# Substitutions in a nanobody against a Variovorax dehydratase

The target was a dehydratase from Variovorax sp. WS11.

Target sequence: MGYYIEDFQVGETFISPGRTITETDLVMFAGLSWDTNPAHTDEEHSKQSPFGKRIAHGALTLSYATGLLAKSGRMDETAIAFLSIERWEFKGPVCAGDTIRLHTTTVEARTSRTKPDRGAWKGDLKIINQNGDICQQGTFTIMMKARGGARPS

Starting nanobody, numbered sequentially along the chain: QVQLVESGGGLVQAGGSLRLSCTASGRDFDLYVMAWFRQAPGKERDRVSAIDFSGKDIWYHDSVKGRFTISRDNAKNTVYLQMNSLKPEDTAVYYCAAGKAGGSGSSGVQVYWGQGTQVTVSS

The predicted pose of the binder on its target:
């Protein structure tokens, strides 16, 4: 059982395990997304780019942030809904062979004044690579269960 | 749009040195991977060196490793290639290139090229 909204403290952090991005991740995401631009799929084309190899879709890395957040266990069975992503910035590329980690900071955790069974968690997220560089960053808002509204089942 | 202007090419004797510069116009230089390419007559354009947006991840082609040094100055929107111990086989047109990954859901990258600067190494 994960955190209820009251269990979060503003300023608390979580650093995820590392996830190494593989060629398989790029291939599968291109197929899943239908985004087969040569920058993600054609190694010979990509060798002639400043990157020198295929790069992951920006959306691949963003989608992986959701899984890395889940690794905290804090959202297990207590998350109600993923509400929003705000000001998501793509600052640097991610390639096969890179290892990423999610760094999160709780910036808001408020119980609802009108719905006592829930509240909103807001976190600042940074995707950090093996060099310590921020590749992506932004803010997630997730609706969480509240203890004040919990009922025995 | 980004415009890239190379300078510092010229004629040099084998064993000599040159320093290439590439200045970018426009915003967001600190988001670009910067690279140097070269193209000798009758050959394909080859990637020589690259430096990531933060300056921490640097790559060299094996043929130049130990002789060439790439660096960047984000305050001046400029990337450099210091070329030491030059050989006749380094003779080529050298191109500056900049790459920026696309945004969320985007498949594209933005790649910009300079006009090139000639480097000629005489024996």
């Amino acid at each position: 059982m994960g955190y209820y909204i009251e269990d979060f403290q503003v300023g608390e952090t979580f650093i995820s395990p590392g996830r190494t991005i593989t060629e398989t991740d790029l291939v599968m995401f291109a197929g899943l997304s239908w985004d087969t631009n040569p920058a993600h799929t054609d190694e010979e084309h990509s060798k002639q780019s400043p990157f020198g190899k295929r790069i992951a879709h920006g959306a691949l890395t963003l989608s992986y942030a959701t899984g890395l957040l889940a690794k905290s266990g804090r959202m297990d069975e207590t998350a109600i809904a993923f509400l929003s992503i705000e000001r998501w910035e793509f600052k640097g590329p991610v390639c096969a062979g890179d290892t990423i980690r999610l760094h999160t900071t709780t910036v808001e955790a408020r119980t609802s004044r009108t719905k006592p069974d829930r509240g909103a968690w807001k976190g600042d997220l940074k995707i950090i690579n093996q060099n310590g560089d921020i590749c992506q960053q932004g803010t997630f808002t997730i609706m969480m269960k509240a203890r004040g509204g919990a009922r025995p089942s | 749009q980004v415009q890239l202007v190379e300078s510092g090419g010229g004629l040099v004797q084998a064993g000599g040195s040159l320093r290439l510069s590439c200045t970018a116009s426009g915003r967001d230089f600190d988001l670009y991977v910067m690279a140097w390419f070269r193209q000798a007559p009758g050959k394909e354009r080859d990637r020589v060196s690259a430096i990531d947006f933060s300056g921490k991840d640097i790559w060299y082609h094996d043929s130049v490793k130990g002789r060439f040094t790439i660096s960047r100055d984000n305050a001046k929107n400029t990337v450099y290639l210091q070329m030491n111990s030059l050989k006749p086989e380094d003779t080529a047109v050298y191109y500056c290139a900049a790459g920026k990954a696309g945004g969320s859901g985007s498949s594209g990258v933005q790649v910009y090229w300079g006009q090139g600067t000639q480097v000629t190494v005489s024996s």

All structures and binding effects described here were predicted by computation rather than measured.

## p.Val109Leu

The p.Val109Leu substitution in CDR3 made predicted binding much weaker than that of the starting design, which remained the baseline. Valine had packed against the target's Ala39, Phe51 and Ile55, whereas leucine reached only Ala39 and Phe51. Both side chains are hydrophobic, so the likely problem was shape: leucine is longer and branches farther from the backbone.

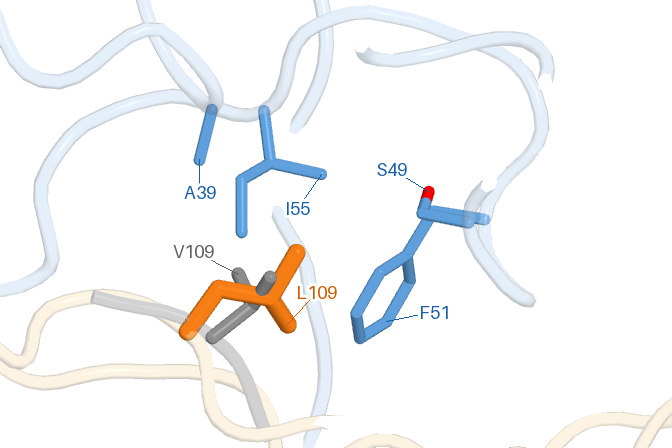
The p.Val109Leu site, with the old side chain in gray, the new one in orange, and target Ala39, Ser49, Phe51 and Ile55 in blue. Dashes in these pictures mark polar contacts in a single prediction; the text counts only contacts that most of the models share.

## p.Ser104Ala

With p.Ser104Ala in CDR3, computed binding went up, and this variant became the baseline. Serine had only grazed the target's Ala59, and alanine made no consistent contact in this model, so the contacts did not explain the gain. Removing the hydroxyl may have altered the loop's preferred shape.

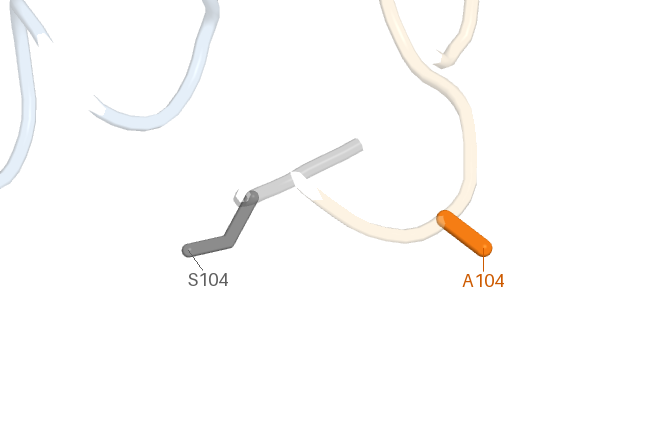
The p.Ser104Ala site, with the old binder laid onto the new pose and no target residue near enough to draw.

## p.Phe53Lys

Predicted binding was far weaker after p.Phe53Lys in CDR2, and the baseline was kept. The phenylalanine ring had rested on the target's Lys91, Gly92, Pro93 and Asp133. Lysine replaced that packing with a hydrogen bond to the Lys91 backbone, while the neighboring nanobody residue Ser54 lost its hydrogen bond to Asp133. A flexible, charged chain was probably a poor substitute for a broad nonpolar face.

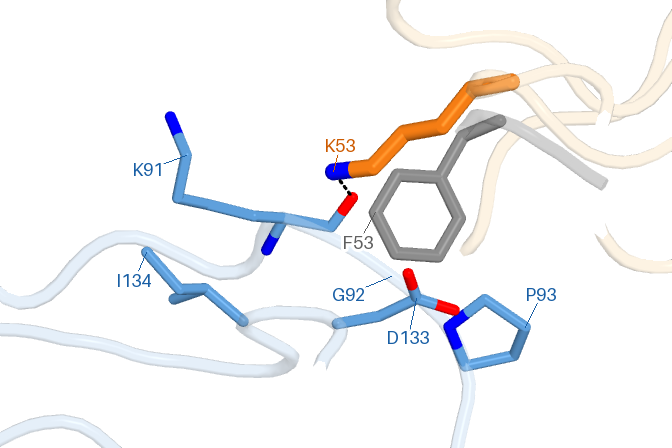
The p.Phe53Lys site beside target Lys91, Gly92, Pro93, Asp133 and Ile134.

## p.Ser54Asn and p.Lys56Arg

Together, p.Ser54Asn and p.Lys56Arg in CDR2 brought computed binding down, and neither was retained. Asparagine preserved serine's hydrogen bond to target Asp133. Arginine, like lysine, formed a salt bridge with Asp133 and a hydrogen bond to the Asn131 backbone, but it no longer packed on Asp133. The nanobody's Phe53 also lost contact with target Lys91. The larger pair may have fitted less closely despite preserving the polar interactions.

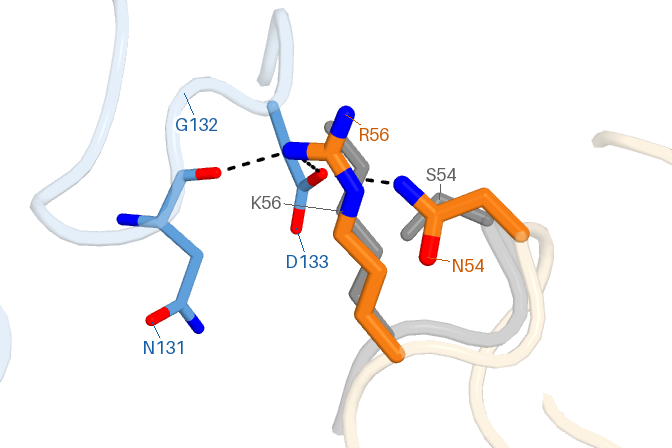
The p.Ser54Asn and p.Lys56Arg sites with target Asn131, Gly132 and Asp133.

## p.Phe53Tyr and p.Gly102Ala

A variant combining p.Phe53Tyr in CDR2 with p.Gly102Ala in CDR3 had much weaker predicted binding and was set aside. Tyrosine stayed on target Lys91 and Gly92 and hydrogen-bonded to the Ile134 backbone, but gave up Pro93 and Asp133. Position 102 lost its faint contact with target Phe90, and the adjacent Ala101 came away from target Phe51 and Pro93. Either the added hydroxyl or the added methyl could have displaced its loop.

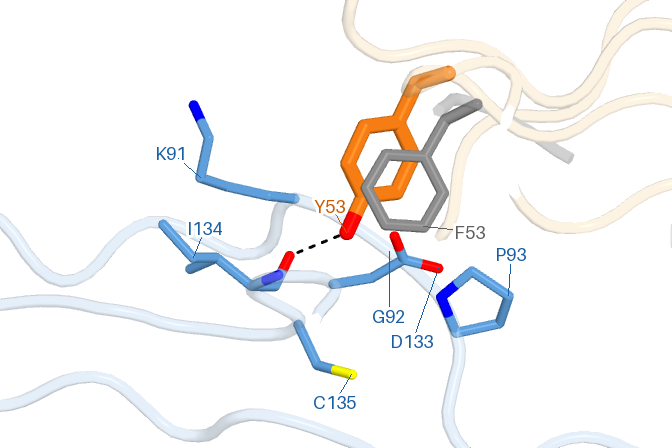
The p.Phe53Tyr site with target Lys91, Gly92, Pro93, Asp133, Ile134 and Cys135.

## p.Lys100Arg and p.Val111Tyr

The CDR3 substitutions p.Lys100Arg and p.Val111Tyr gave stronger predicted binding, and both joined p.Ser104Ala in the baseline. Arginine, like lysine before it, only brushed target Phe51. Valine had packed on Pro50 alone, whereas tyrosine covered the target's Ser49, Pro50 and Phe51, although the nanobody's Val33 lost contact with Pro50. Aromatic rings pack well against proline and phenylalanine, which offered a plausible explanation, but neither substitution was tested alone.

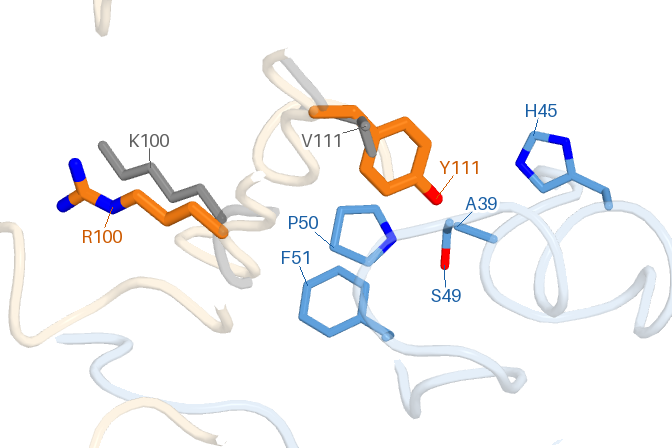
The p.Lys100Arg and p.Val111Tyr sites with target Ala39, His45, Ser49, Pro50 and Phe51.

## p.Gly99Tyr and p.Gly105Asn

Computed binding went down sharply with p.Gly99Tyr and p.Gly105Asn in CDR3, leaving the baseline unchanged. Gly99 had lain lightly against target Pro50 and Phe51, and Gly105 against Asp35, His40 and Gly58. The variant could not be placed reliably on the target, so its contacts were unknown. Glycine permits close approach and unusual backbone angles, and either replacement might have removed that freedom.

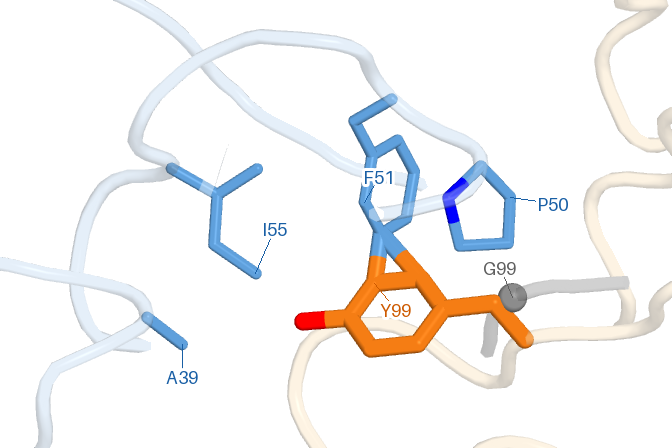
The p.Gly99Tyr site with target Ala39, Pro50, Phe51 and Ile55.

## p.Phe53Met

On its own, p.Phe53Met weakened predicted binding and was not adopted. Methionine retained the ring's packing on target Gly92 and Pro93 but not on Lys91 or Asp133, and the nanobody's Lys56 stopped packing on Asp133. The penalty was smaller than with lysine, suggesting that a nonpolar chain could do part of the ring's job.

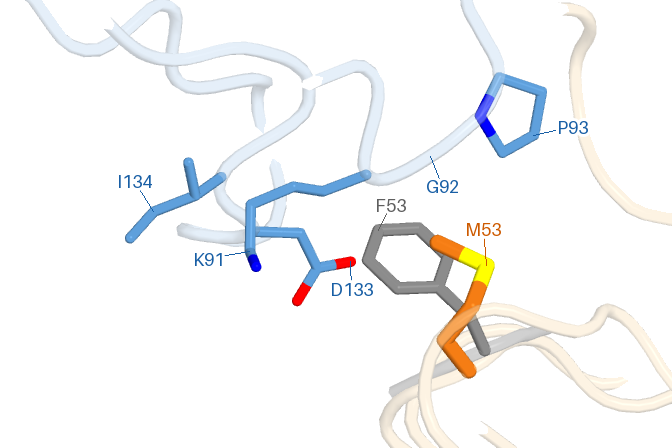
The p.Phe53Met site with target Lys91, Gly92, Pro93, Asp133 and Ile134.

## p.Ala35Ile

Introducing p.Ala35Ile in CDR1 left predicted binding far weaker, so alanine stayed. Its methyl group had packed against target Pro50, whereas the isoleucine variant yielded no dependable model of the complex. The branched side chain may have crowded Pro50 or the surrounding nanobody residues.

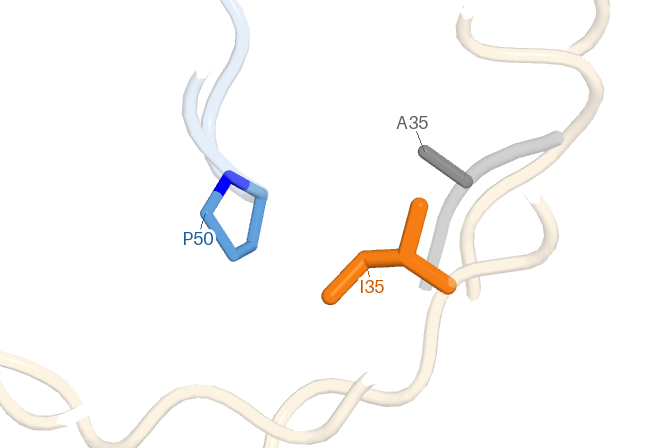
The p.Ala35Ile site next to target Pro50.

## p.Phe53Met and p.Gly99Ala

When p.Phe53Met was paired with p.Gly99Ala, computed binding went down relative to the baseline, and the pair was dropped. Methionine again covered only target Gly92 and Pro93, and the nanobody's Lys56 lost both its Asp133 packing and its hydrogen bond to Asn131. Ala99 packed on target Pro50 and Phe51, which glycine had merely skimmed. The outcome resembled that of p.Phe53Met alone, so a methyl at 99 seemed to fit without making up for the missing ring.

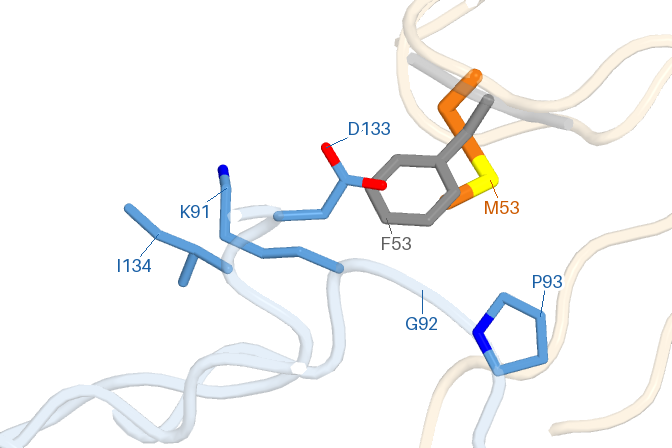
The p.Phe53Met site in the paired variant, with target Lys91, Gly92, Pro93, Asp133 and Ile134.

## p.Val109Ala

Predicted binding was essentially unchanged by p.Val109Ala, and the baseline kept valine. Packing on the target's helical Ala39 and on Ile55 dwindled to light contact with these residues and Phe51. The nanobody's Ala104 and Ser106 lost backbone hydrogen bonds to the target, but its Tyr111 gained a hydrogen bond to His45 and its Val33 regained Pro50. These changes may have offset one another. Given the leucine result, position 109 appeared to tolerate shrinking better than lengthening.

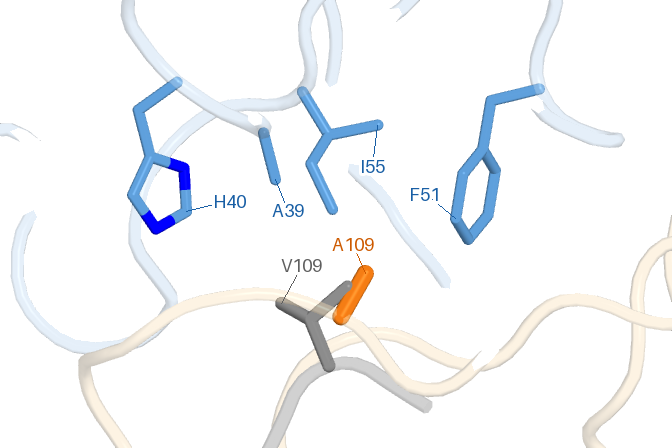
The p.Val109Ala site with target Ala39, His40, Phe51 and Ile55.

## p.Phe53Ala

The truncation p.Phe53Ala produced much weaker predicted binding and was discarded. Alanine kept none of the ring's packing on target Lys91, Gly92, Pro93 and Asp133. In the same nanobody loop, Ser54 lost its hydrogen bond to Asp133, and Lys56 lost its Asn131 hydrogen bond and Asp133 packing. The ring therefore seemed both to cover the target and to position its polar neighbors.

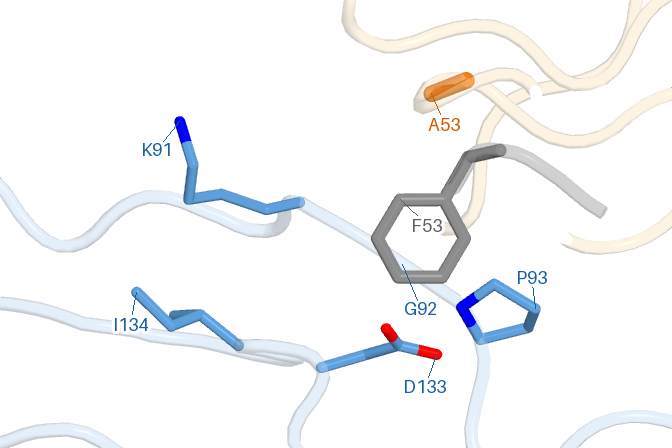
The p.Phe53Ala site with target Lys91, Gly92, Pro93, Asp133 and Ile134.

## p.Lys56Ser and p.Ala104Thr

Combining p.Lys56Ser with p.Ala104Thr sent computed binding down, and the baseline stood. Serine hydrogen-bonded to target Asp133 but lacked lysine's salt bridge, packing and reach to Asn131. In the current baseline, Ala104 had settled against target Ala59 and Phe90, its backbone hydrogen-bonded to the backbone of helical Gly58 and Ala59. Threonine kept only the Ala59 packing. Both the lost charge and the added branching could have contributed.

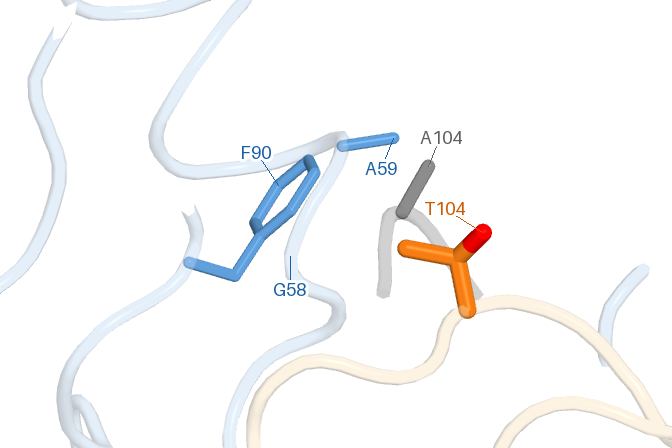
The p.Ala104Thr site with target Gly58, Ala59 and Phe90.

## p.Leu31Asp and p.Ala35Tyr

Predicted binding became far weaker with p.Leu31Asp and p.Ala35Tyr in CDR1, and neither was carried forward. Leucine had packed on target Lys91 and alanine on Pro50, but the variant's placement was too uncertain to assign new contacts. Aspartate might have paired with Lys91, though nothing showed that it did. The earlier isoleucine result made crowding at 35 a reasonable suspect, without clearing the change at 31.

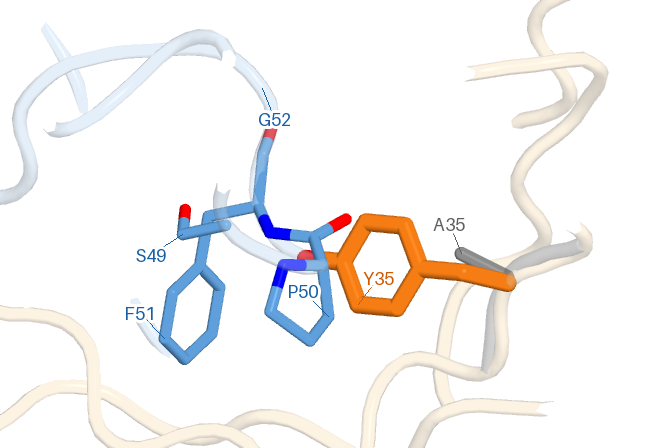
The p.Ala35Tyr site, with the variant laid onto the earlier design's pose beside target Ser49, Pro50, Phe51 and Gly52.

## p.Val33Met and p.Ala101Ser

A large drop in computed binding followed p.Val33Met in CDR1 and p.Ala101Ser in CDR3, so the baseline was retained. Both original residues had packed on target Phe51 and Pro93. Methionine shifted to Pro50 and Phe51, while serine made only glancing contacts, and the nanobody's Ala104 lost its backbone hydrogen bonds. This nonpolar patch may have suited neither a longer chain nor a hydroxyl, although their effects were not separated.

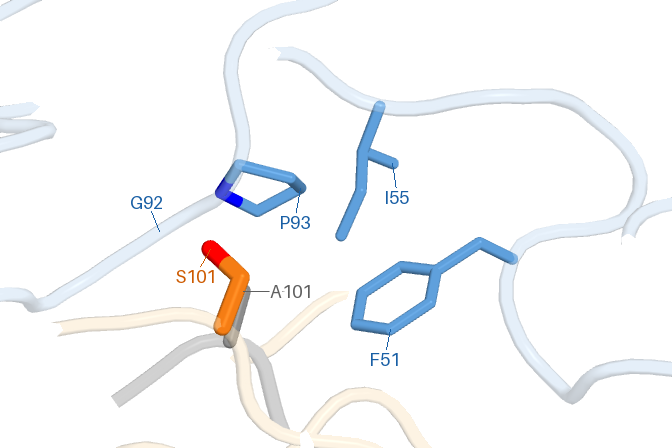
The p.Ala101Ser site with target Phe51, Ile55, Gly92 and Pro93.

## p.Ala104Gln and p.Gly105Arg

The adjacent CDR3 substitutions p.Ala104Gln and p.Gly105Arg made predicted binding weaker and were not kept. Neither new residue held a consistent contact. Position 104 lost its hold on target Gly58, Ala59 and Phe90, and position 105 no longer skimmed Asp35, His40 and Gly58. The nanobody's Ser106 also lost its backbone hydrogen bond to Asp35 and its packing on Asn37. The long polar side chains probably kept this stretch from lying close to the target.

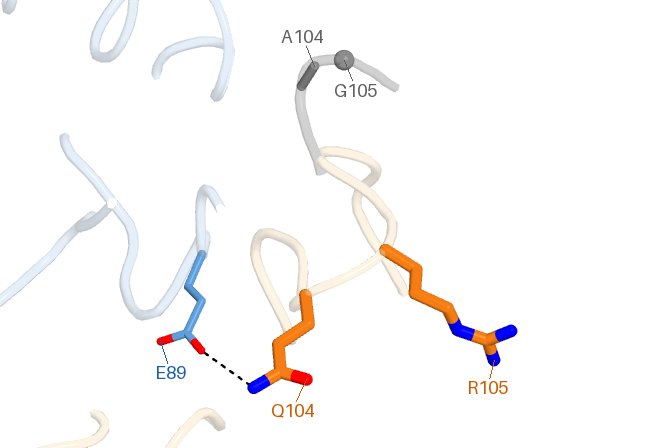
The p.Ala104Gln and p.Gly105Arg sites near target Glu89, with the old binder laid onto the new pose.

## p.Gly103Met

With p.Gly103Met in CDR3, computed binding went down steeply, and glycine was kept. Glycine had lightly touched target Gly58 and Phe90, and methionine grazed only Phe90. Farther along the nanobody loop, Ala104 lost its backbone hydrogen bonds and Ser106 left target Asn37. Methionine may have distorted the loop while adding no packing in return.

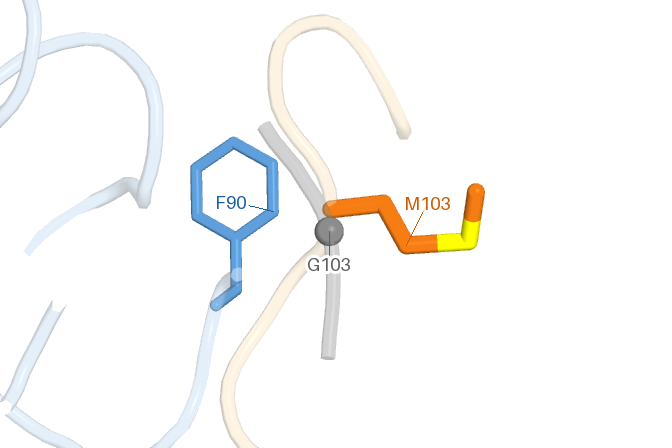
The p.Gly103Met site beside target Phe90.

## p.Gly102Ile

Predicted binding was weaker with p.Gly102Ile in CDR3, and the baseline did not change. Isoleucine touched target Phe90 as faintly as glycine had, while the nanobody's Ala101 lost its packing on Pro93. That contact had also disappeared in the variant containing p.Gly102Ala, suggesting that glycine at 102 helped seat its neighbor.

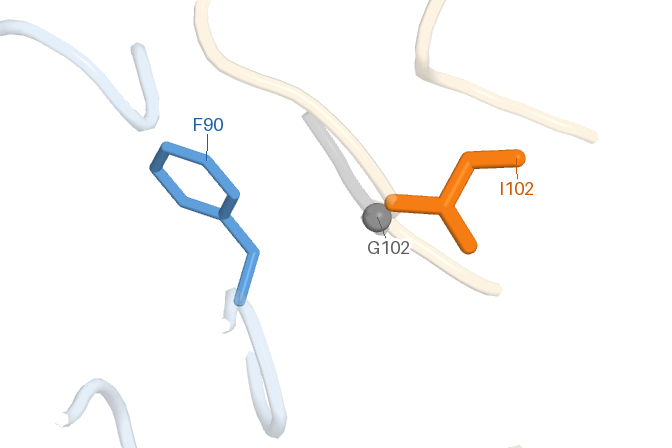
The p.Gly102Ile site beside target Phe90.

## The resulting design and the target's preferences

The best design carried p.Lys100Arg, p.Ser104Ala and p.Val111Tyr. Its predicted binding was stronger than that of the starting nanobody, and its interface was modelled with confidence.

Final sequence: QVQLVESGGGLVQAGGSLRLSCTASGRDFDLYVMAWFRQAPGKERDRVSAIDFSGKDIWYHDSVKGRFTISRDNAKNTVYLQMNSLKPEDTAVYYCAAGRAGGAGSSGVQYYWGQGTQVTVSS

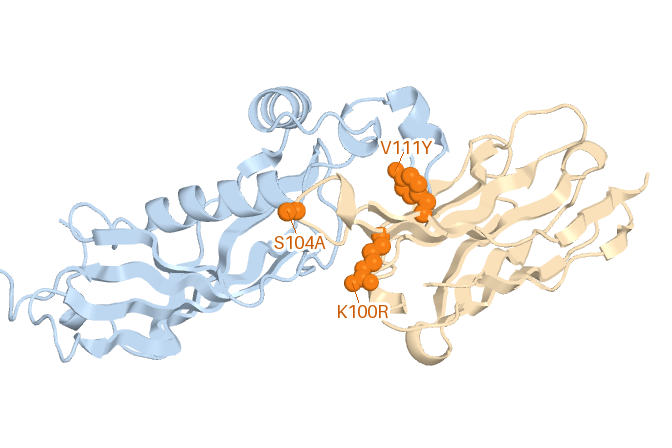
The whole complex, with the target in pale blue, the nanobody in pale orange, and the side chains at 100, 104 and 111 as orange spheres.

In CDR2, the predictions favored phenylalanine at 53, spread over the target's Lys91 to Pro93 loop and Asp133. Beside it they favored Ser54 as a small hydrogen-bond donor and Lys56 as a positive partner for Asp133.

Around target Pro50, Phe51 and Pro93, they favored compact nonpolar residues at nanobody positions 33, 35 and 101. Tyrosine found room at 111, in a gain shared with Arg100. Framework Phe37 and Arg47 also contacted the target loop around Pro50 but were never varied.

Along CDR3, the predictions favored glycine at 102, 103 and 105, alanine at 104, and valine or alanine at 109. Small residues probably let the loop lie close to target Asp35, Gly58 and Ala59. The changes to avoid were replacing Phe53, enlarging Ala35, lengthening Val109 and adding bulk from 102 to 105, with the evidence at 104 and 105 coming only from paired substitutions.